Tuning a minibinder against a bacterial pyridoxamine 5'-phosphate oxidase family protein

The target, a pyridoxamine 5'-phosphate oxidase family protein: MLTDEVLQYIDRSVLCWLATVDGSGAPNVSPKEVFCAYGVSTVLVANIASPQSDRNLRGNPQVCLSFVDVFVQKGYKLKGTAEVVRPGDRRYPDLEAPLLSLTQGMFPIHSIFVVQVQTVEPIVAPSYRLKPGTTEATQIAGAMQTYGVQQSADQPQ

The starting 65-residue minibinder: GFVRVRIAGRDYLVEPQSGAILPASARDPNRARMLQNILLEAYSDPDADPELVAEYERMLAEALR

A model of the two together, with the target as the first chain:
């Protein structure tokens, strides 16, 4: 069951990471850029340029999707099974529509991975639990210092 | 949207929700972001169609001008 917080991570993430396995059990992890929640326990993932992910899922439906915000150091792993749905399937137009709306139809989708989520596991930096005063704002500030970034003086532009 | 961020004395456009980073000179930052992410997907797949990759690389170069 996808909670409101999990839905927020799905909606605000630009990339997620899809893990699949080949016939020998060797893992592959691929970034995915077009995805959305679909109903209460499903995530749709567009396959735009991932023939290896597609091939792996046809042989083994087990998947993990991960969503992590590296500035706040929080996220989720979503584990389950995926079905590959192709153009020509009677379901394809309804599954494709929300994915095309995310790109305004600019990029052809070769297939859709319909991920049925079975488990949801949080990814949370331990400082949220172990250090009083830790907030998302303090984590962002620390990450900016660690990565050597700062906001430009020309803001907002 | 995008905010301007200074890294090592140079300005970049950053989308805070995703962490996407582009040169501040990008002409079409939303399109550039989408193309960059699609190319990350394609580069991670050794079987990705090279003609598709080349097409999206041309489109990204245009969006960054």
């Amino acid at each position: 069951m996808l909670t409101d917080e999990v839905l927020q991570y799905i909606d605000r993430s630009v990339l997620c990471w899809l893990a699949t396995v080949d016939g020998s059990g060797a893992p592959n992890v691929s970034p995915k850029e077009v995805f959305c929640a679909y109903g209460v326990s499903t995530v749709l993932v567009a396959n735009i340029a991932s023939p290896q992910s597609d091939r792996n899922l046809r042989g083994n439906p087990q998947v993990c999707l991960s969503f992590v915000d590296v500035f706040v150091q929080k996220g989720y792993k979503l584990k389950g099974t995926a079905e590959v749905v192709r153009p020509g399937d009677r379901r394809y137009p309804d599954l494709e529509a929300p994915l095309l709306s995310l790109t305004q139809g600019m990029f052809p989708i070769h297939s859709i991975f319909v991920v049925q989520v079975q488990t949801v596991e949080p990814i949370v930096a331990p400082s949220y639990r172990l250090k009083p005063g830790t907030t998302e704002a303090t984590q962002i500030a620390g990450a900016m210092q660690t990565y050597g970034v700062q906001q430009s003086a020309d803001q907002p532009q | 949207g995008f905010v301007r961020v200074r890294i090592a004395g140079r300005d970049y456009l950053v989308e805070p929700q995703s962490g996407a980073i582009l040169p501040a000179s990008a002409r079409d930052p939303n399109r550039a972001r989408m193309l960059q992410n699609i190319l990350l997907e394609a580069y991670s797949d050794p079987d990705a169609d090279p003609e598709l990759v080349a097409e999206y690389e041309r489109m990204l170069a245009e969006a960054l001008r």

The binder's first strand pairs with the target's Val149–Ser152 loop. Its first helix runs from a greasy target patch around Met106 and Phe107, past Lys32 and Glu33, to a polar stretch from Ser50 to Arg55.

All structures and outcomes here are computed, with no laboratory measurement behind them. Each variant is compared with the baseline, the best design so far, and every swap is in the binder.

1. For the D11N, E15Q, I38T, D45M variant, the interface is predicted to bind worse. No reliable pose emerges, so we have only the old contacts. Ile38 sits against target Ile48 and Phe107, and Asp45 hydrogen-bonds to the backbone of target Gln52. Threonine is less greasy and methionine cannot replace that bond, but neither can be singled out.

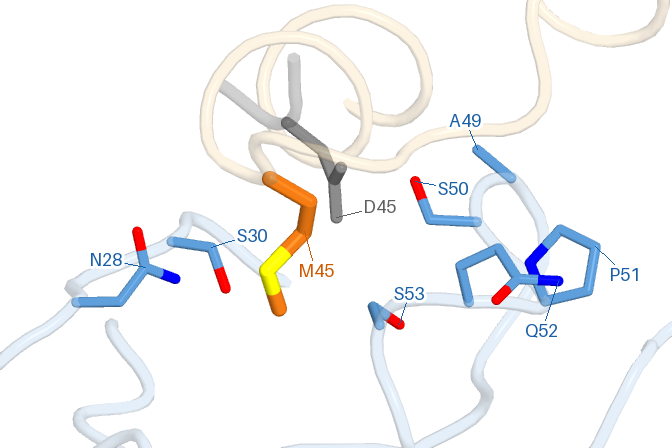
D45M near target Ser50, Pro51 and Gln52, with the old side chain gray, the new one orange and target residues blue. Each close-up shows one of several predicted models, with close polar atoms joined by dashes; the discussion ignores those that don't recur across predictions.

2. In this binder, V14F boosts predicted binding. The valine, on the second strand, has no lasting contact, whereas phenylalanine reaches target Phe71, probably helping by burying aromatic surface. Nearby, binder Gln17 gains a hydrogen bond to target Asp69. This becomes the baseline.

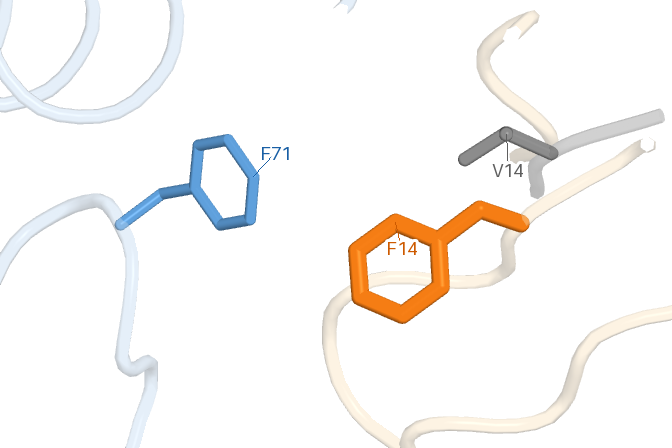
V14F beside target Phe71.

3. Predicted affinity following E15Q, M34F, L35Q and P46D turns out lower. On the first helix, Phe34 adds target Glu33 and Val34 to methionine's partners, while Gln35 puts a polar amide against target Phe107. Binder Gln17 loses its bond to target Asp69. Extra contacts evidently guarantee nothing, and we keep the baseline.

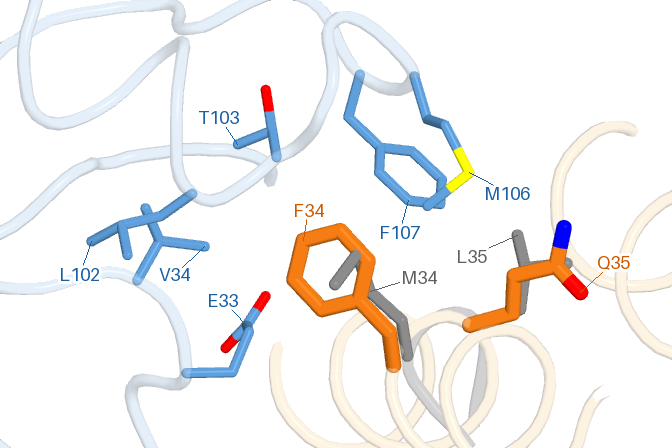
M34F and L35Q near target Thr103, Met106 and Phe107.

4. The modelled interaction between the target and the V5T, P16M, P46G, E57R variant benefits. Thr5 keeps valine's branched shape but adds a hydroxyl, packing on target Val149 and hydrogen-bonding to the Gln150 backbone. Met16 only grazes target Phe71, where proline sat snugly. Gly46 makes little contact and Arg57 no steady contact. The credit cannot be divided, and all four swaps carry forward.

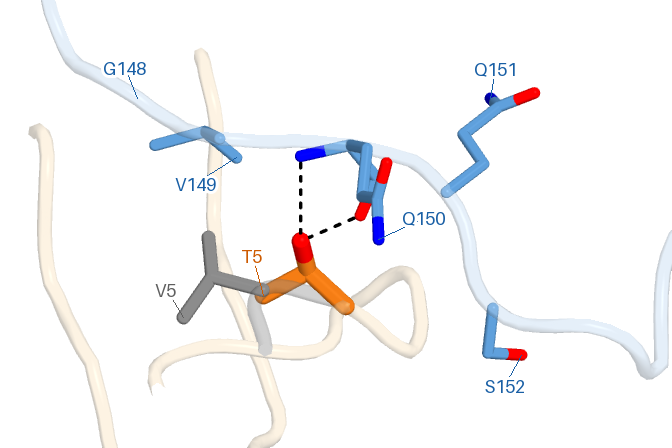
V5T beside target Gly148, Val149 and Gln150.

5. Once V3F is introduced, the binder is predicted to become neither appreciably tighter nor weaker. Valine, on the first strand, brushes target Gln151 and Gln155. The ring settles on Gln151, a polar partner that probably offers little hydrophobic reward. The baseline stands.

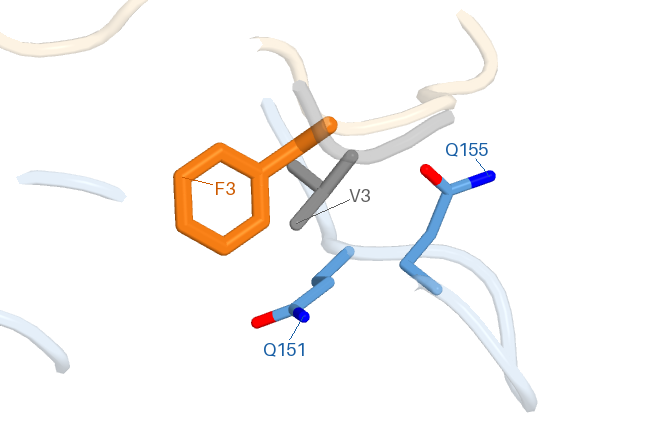
V3F near target Gln151 and Gln155.

6. Let's talk about V3F with M16P. The pair helps predicted binding. Phe3 now nestles among target Phe71, Met144, Val149 and Gln150, and the restored Pro16 rests on target Phe71 and Tyr147. Binder Gln17 bonds to target Asp69 and the Val70 backbone. Only the proline separates this from variant 5, so its rigidity may organize the loop and help seat the ring. Both swaps join the baseline.

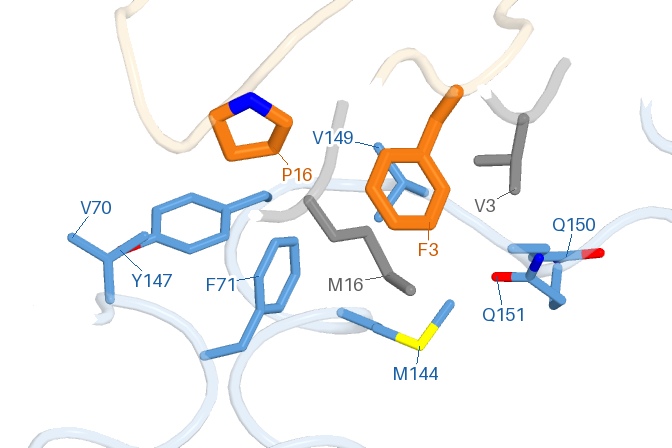
V3F and M16P around target Phe71, Met144, Tyr147 and Val149.

7. For the L35I, D47A variant, the interface is expected to bind about the same. Isoleucine covers target Phe107 as leucine does, and binder Met59 joins it. Ala47 gives up aspartate's salt bridge to target Arg55. That bridge may be worth little, or the new packing may offset its loss. Neither swap is kept.

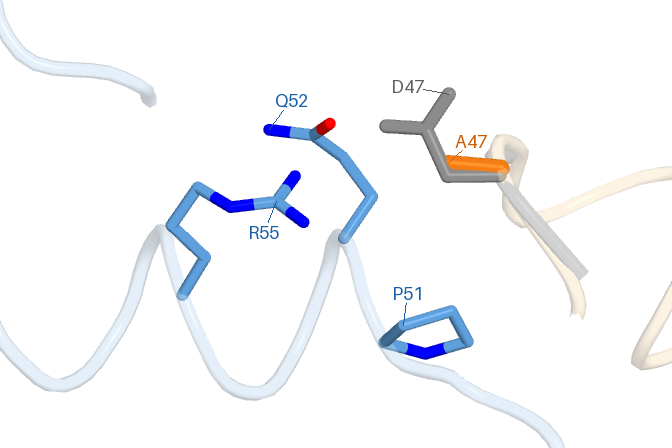
D47A near target Pro51, Gln52 and Arg55.

8. In this binder, F3V, N30Q, M34F and I38A together sharply reduce predicted binding. Val3 retains only target Val149 from the ring's partners, and binder Gln17 loses its hydrogen bonds. Ala38 lets go of target Ile48, Phe34 spreads onto target Thr103 and Met106, and Gln30 stays clear of the interface. Losing the ring is a plausible cause, though not isolated here. The baseline holds.

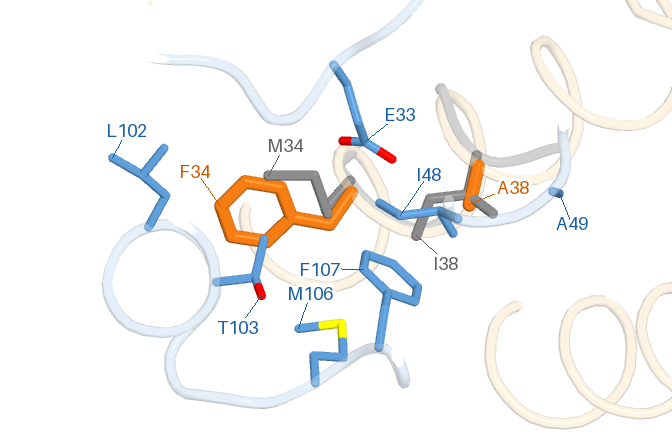
M34F and I38A near target Glu33, Ile48, Met106 and Phe107.

9. Computed affinity following G46P turns out much lower. Neither residue makes much contact from this loop after the first helix, but the neighbors change: binder Ser44 leaves target Ser30, and binder Asp45 loses its backbone hydrogen bond to target Asn28. Glycine probably allows a backbone shape that proline's ring forbids, so Gly46 stays.

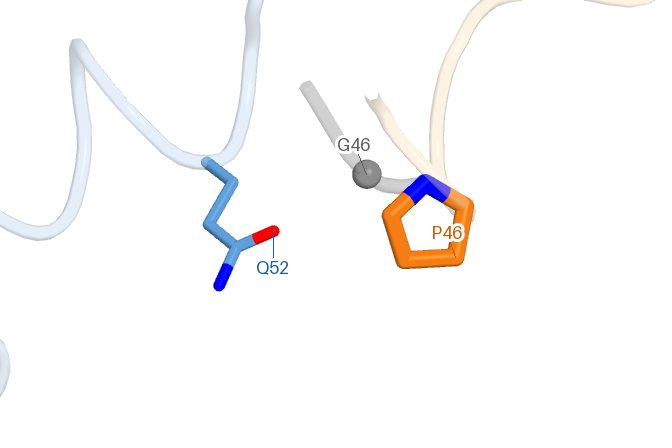
G46P beside target Gln52.

10. The predicted interaction between the target and the M34H, L35W, D45H, D47W variant suffers badly, and no trustworthy pose is found. In the baseline, Asp45 hydrogen-bonds to target Ser30, Ser53 and nearby backbone, and forms a salt bridge with target Lys32. A bulkier histidine without the negative charge is unlikely to reproduce that, although the other swaps also disturb contacts with target Phe107 and Arg55. All are dropped.

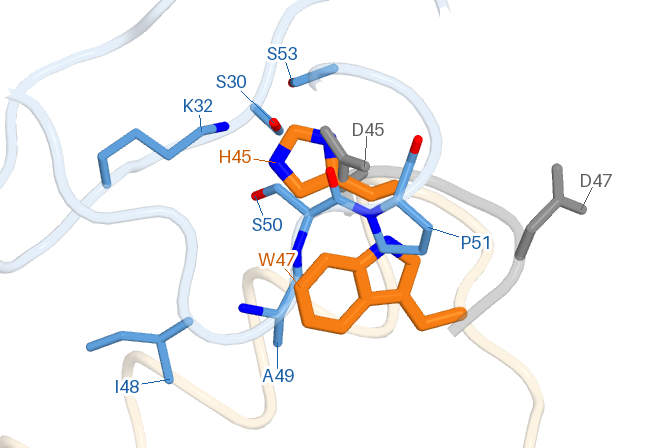
D45H and D47W, laid onto the earlier design's pose, near target Ser30, Lys32, Pro51 and Ser53.

11. Once Q17V and M34L are introduced, the binder becomes weaker in the prediction. Gln17's amide bonds to target Asp69 and the Val70 backbone, whereas valine has no polar group and touches only target Val14. Leu34 keeps methionine's partners and adds target Thr103. The lost hydrogen bonds seem the likelier cost, and the baseline remains.

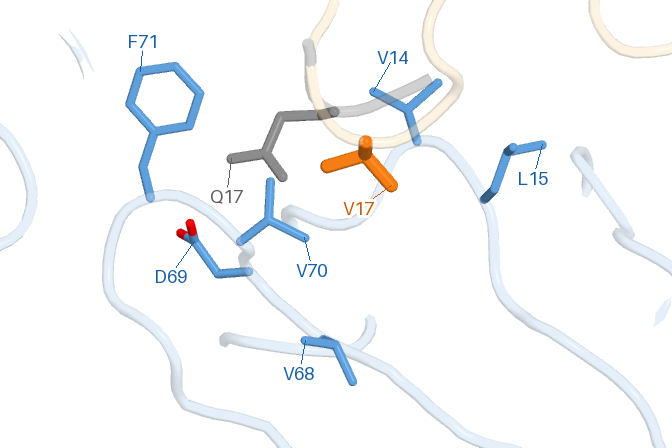
Q17V near target Val14, Asp69, Val70 and Phe71.

12. Now consider F3Q. It greatly hurts predicted binding. Glutamine abandons target Phe71, Met144 and Val149 and only skims the polar residues around Gln151. Binder Pro16 and Gln17 lose contacts too. With Pro16 present, the ring seems to brace this whole corner, which would also fit variant 8. Phe3 stays.

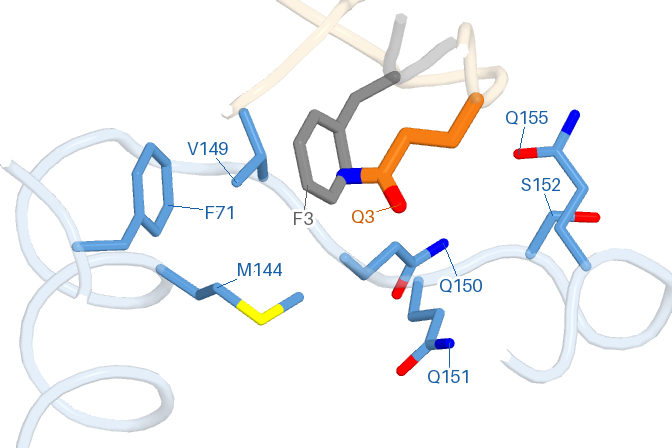
F3Q near target Phe71, Met144, Val149 and Gln151.

13. For the E15D variant, the modelled interface binds worse. Glu15, on the second strand, lies against target Val14, which aspartate scarcely reaches, and binder Gln17 loses its bond to the target's Val70 backbone. The charge is the same, so the missing methylene probably matters. We keep Glu15.

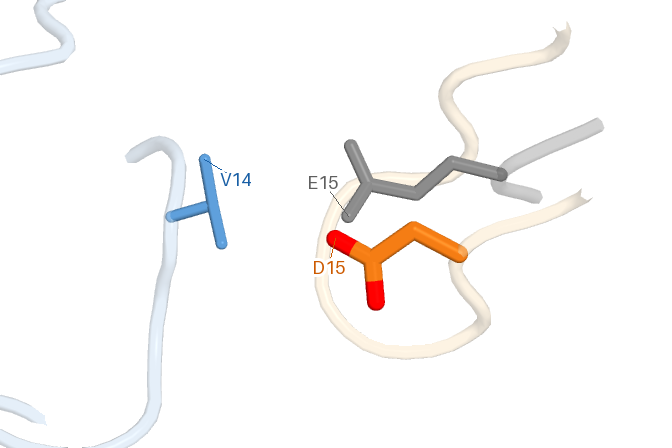
E15D beside target Val14.

14. In this binder, I21L, R33M, I38A and Y56F together boost predicted binding. Met33 lays an uncharged chain on target Val14, which arginine hardly touches, while Leu21 makes no steady contact. Ala38 gives up target Ile48 but keeps Phe107 and gains a backbone hydrogen bond to Glu33. Phe56, on the second helix, adds target Ile48 to tyrosine's contact with Phe107, perhaps filling room that alanine leaves. Ala38 also appears in variant 8, so its value may depend on its company. All four enter the baseline.

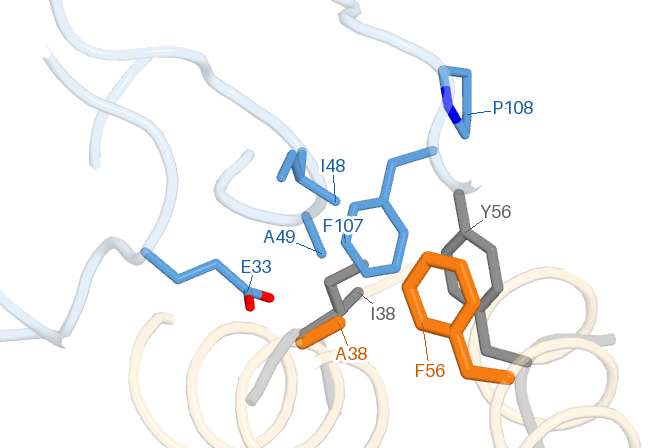
I38A and Y56F near target Glu33, Ile48 and Phe107.

15. Predicted affinity following S18I and A48S turns out lower. Ile18 touches target Val14 and Leu15 just as serine does, and Ser48 gains a hydrogen bond to the target's Ala49 backbone. These contacts do not explain the decline, though binder Gln17 does lose target Asp69, perhaps because a branched neighbor shifts its loop. Neither swap is adopted.

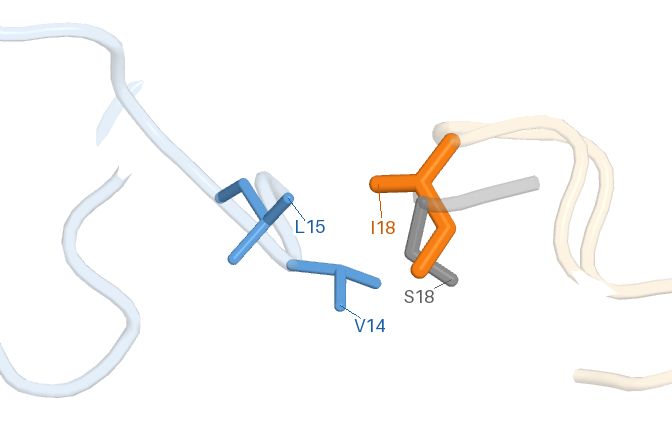
S18I beside target Val14 and Leu15.

16. The computed interaction between the target and the F2H, R31W, E41Y, S44V variant suffers severely, with no dependable pose. In the baseline, Glu41 hydrogen-bonds to target Ser50 and the backbone of Ile48 and Ala49, a niche that probably suits a carboxylate better than a bulky tyrosine. Ser44 also lies against target Ser30 and Pro31, and Arg31 against Met106, so the cause remains open. The baseline is unchanged.

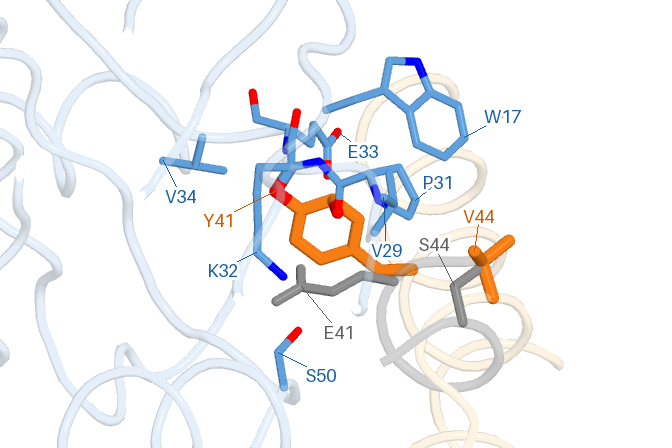
E41Y and S44V near target Pro31, Lys32, Glu33 and Ser50.

The best design overall is variant 14, carrying V3F, V5T, V14F, I21L, R33M, I38A, P46G, Y56F and E57R. It has a confidently modelled interface and is predicted to bind far better than the start.

Its sequence: GFFRTRIAGRDYLFEPQSGALLPASARDPNRAMMLQNALLEAYSDGDADPELVAEFRRMLAEALR

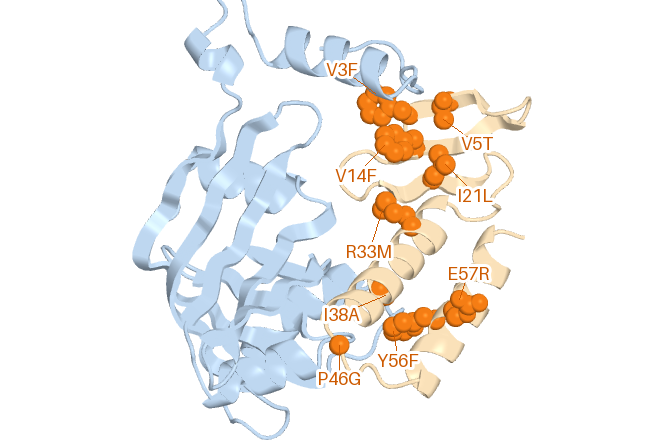
The whole final complex, with the target pale blue, the binder pale orange and side chains that differ from the start as orange spheres.

What does this target want? Around its Phe71 and Val149, the predictions favor aromatic rings at binder positions 3 and 14, with proline at 16. They also favor a long Glu15 against target Val14, and a polar Gln17 reaching target Asp69. Around target Phe107 and Ile48, they favor hydrophobic cover from binder Met34, Leu35 and Phe56 beside a small Ala38, although these were tested only in combination.

At the polar end, the best models keep binder Glu41 and Asp45, whose carboxylates meet the target's serines, backbone and Lys32, followed by a flexible Gly46. The salt bridge from binder Asp47 looks more negotiable.

The clearest things to avoid, according to the predictions, are glutamine at binder position 3, aspartate at 15 and proline at 46. Grouped swaps also caution against a small residue at 3, greasy residues at 17 and 18, and replacing the acids at 41 and 45.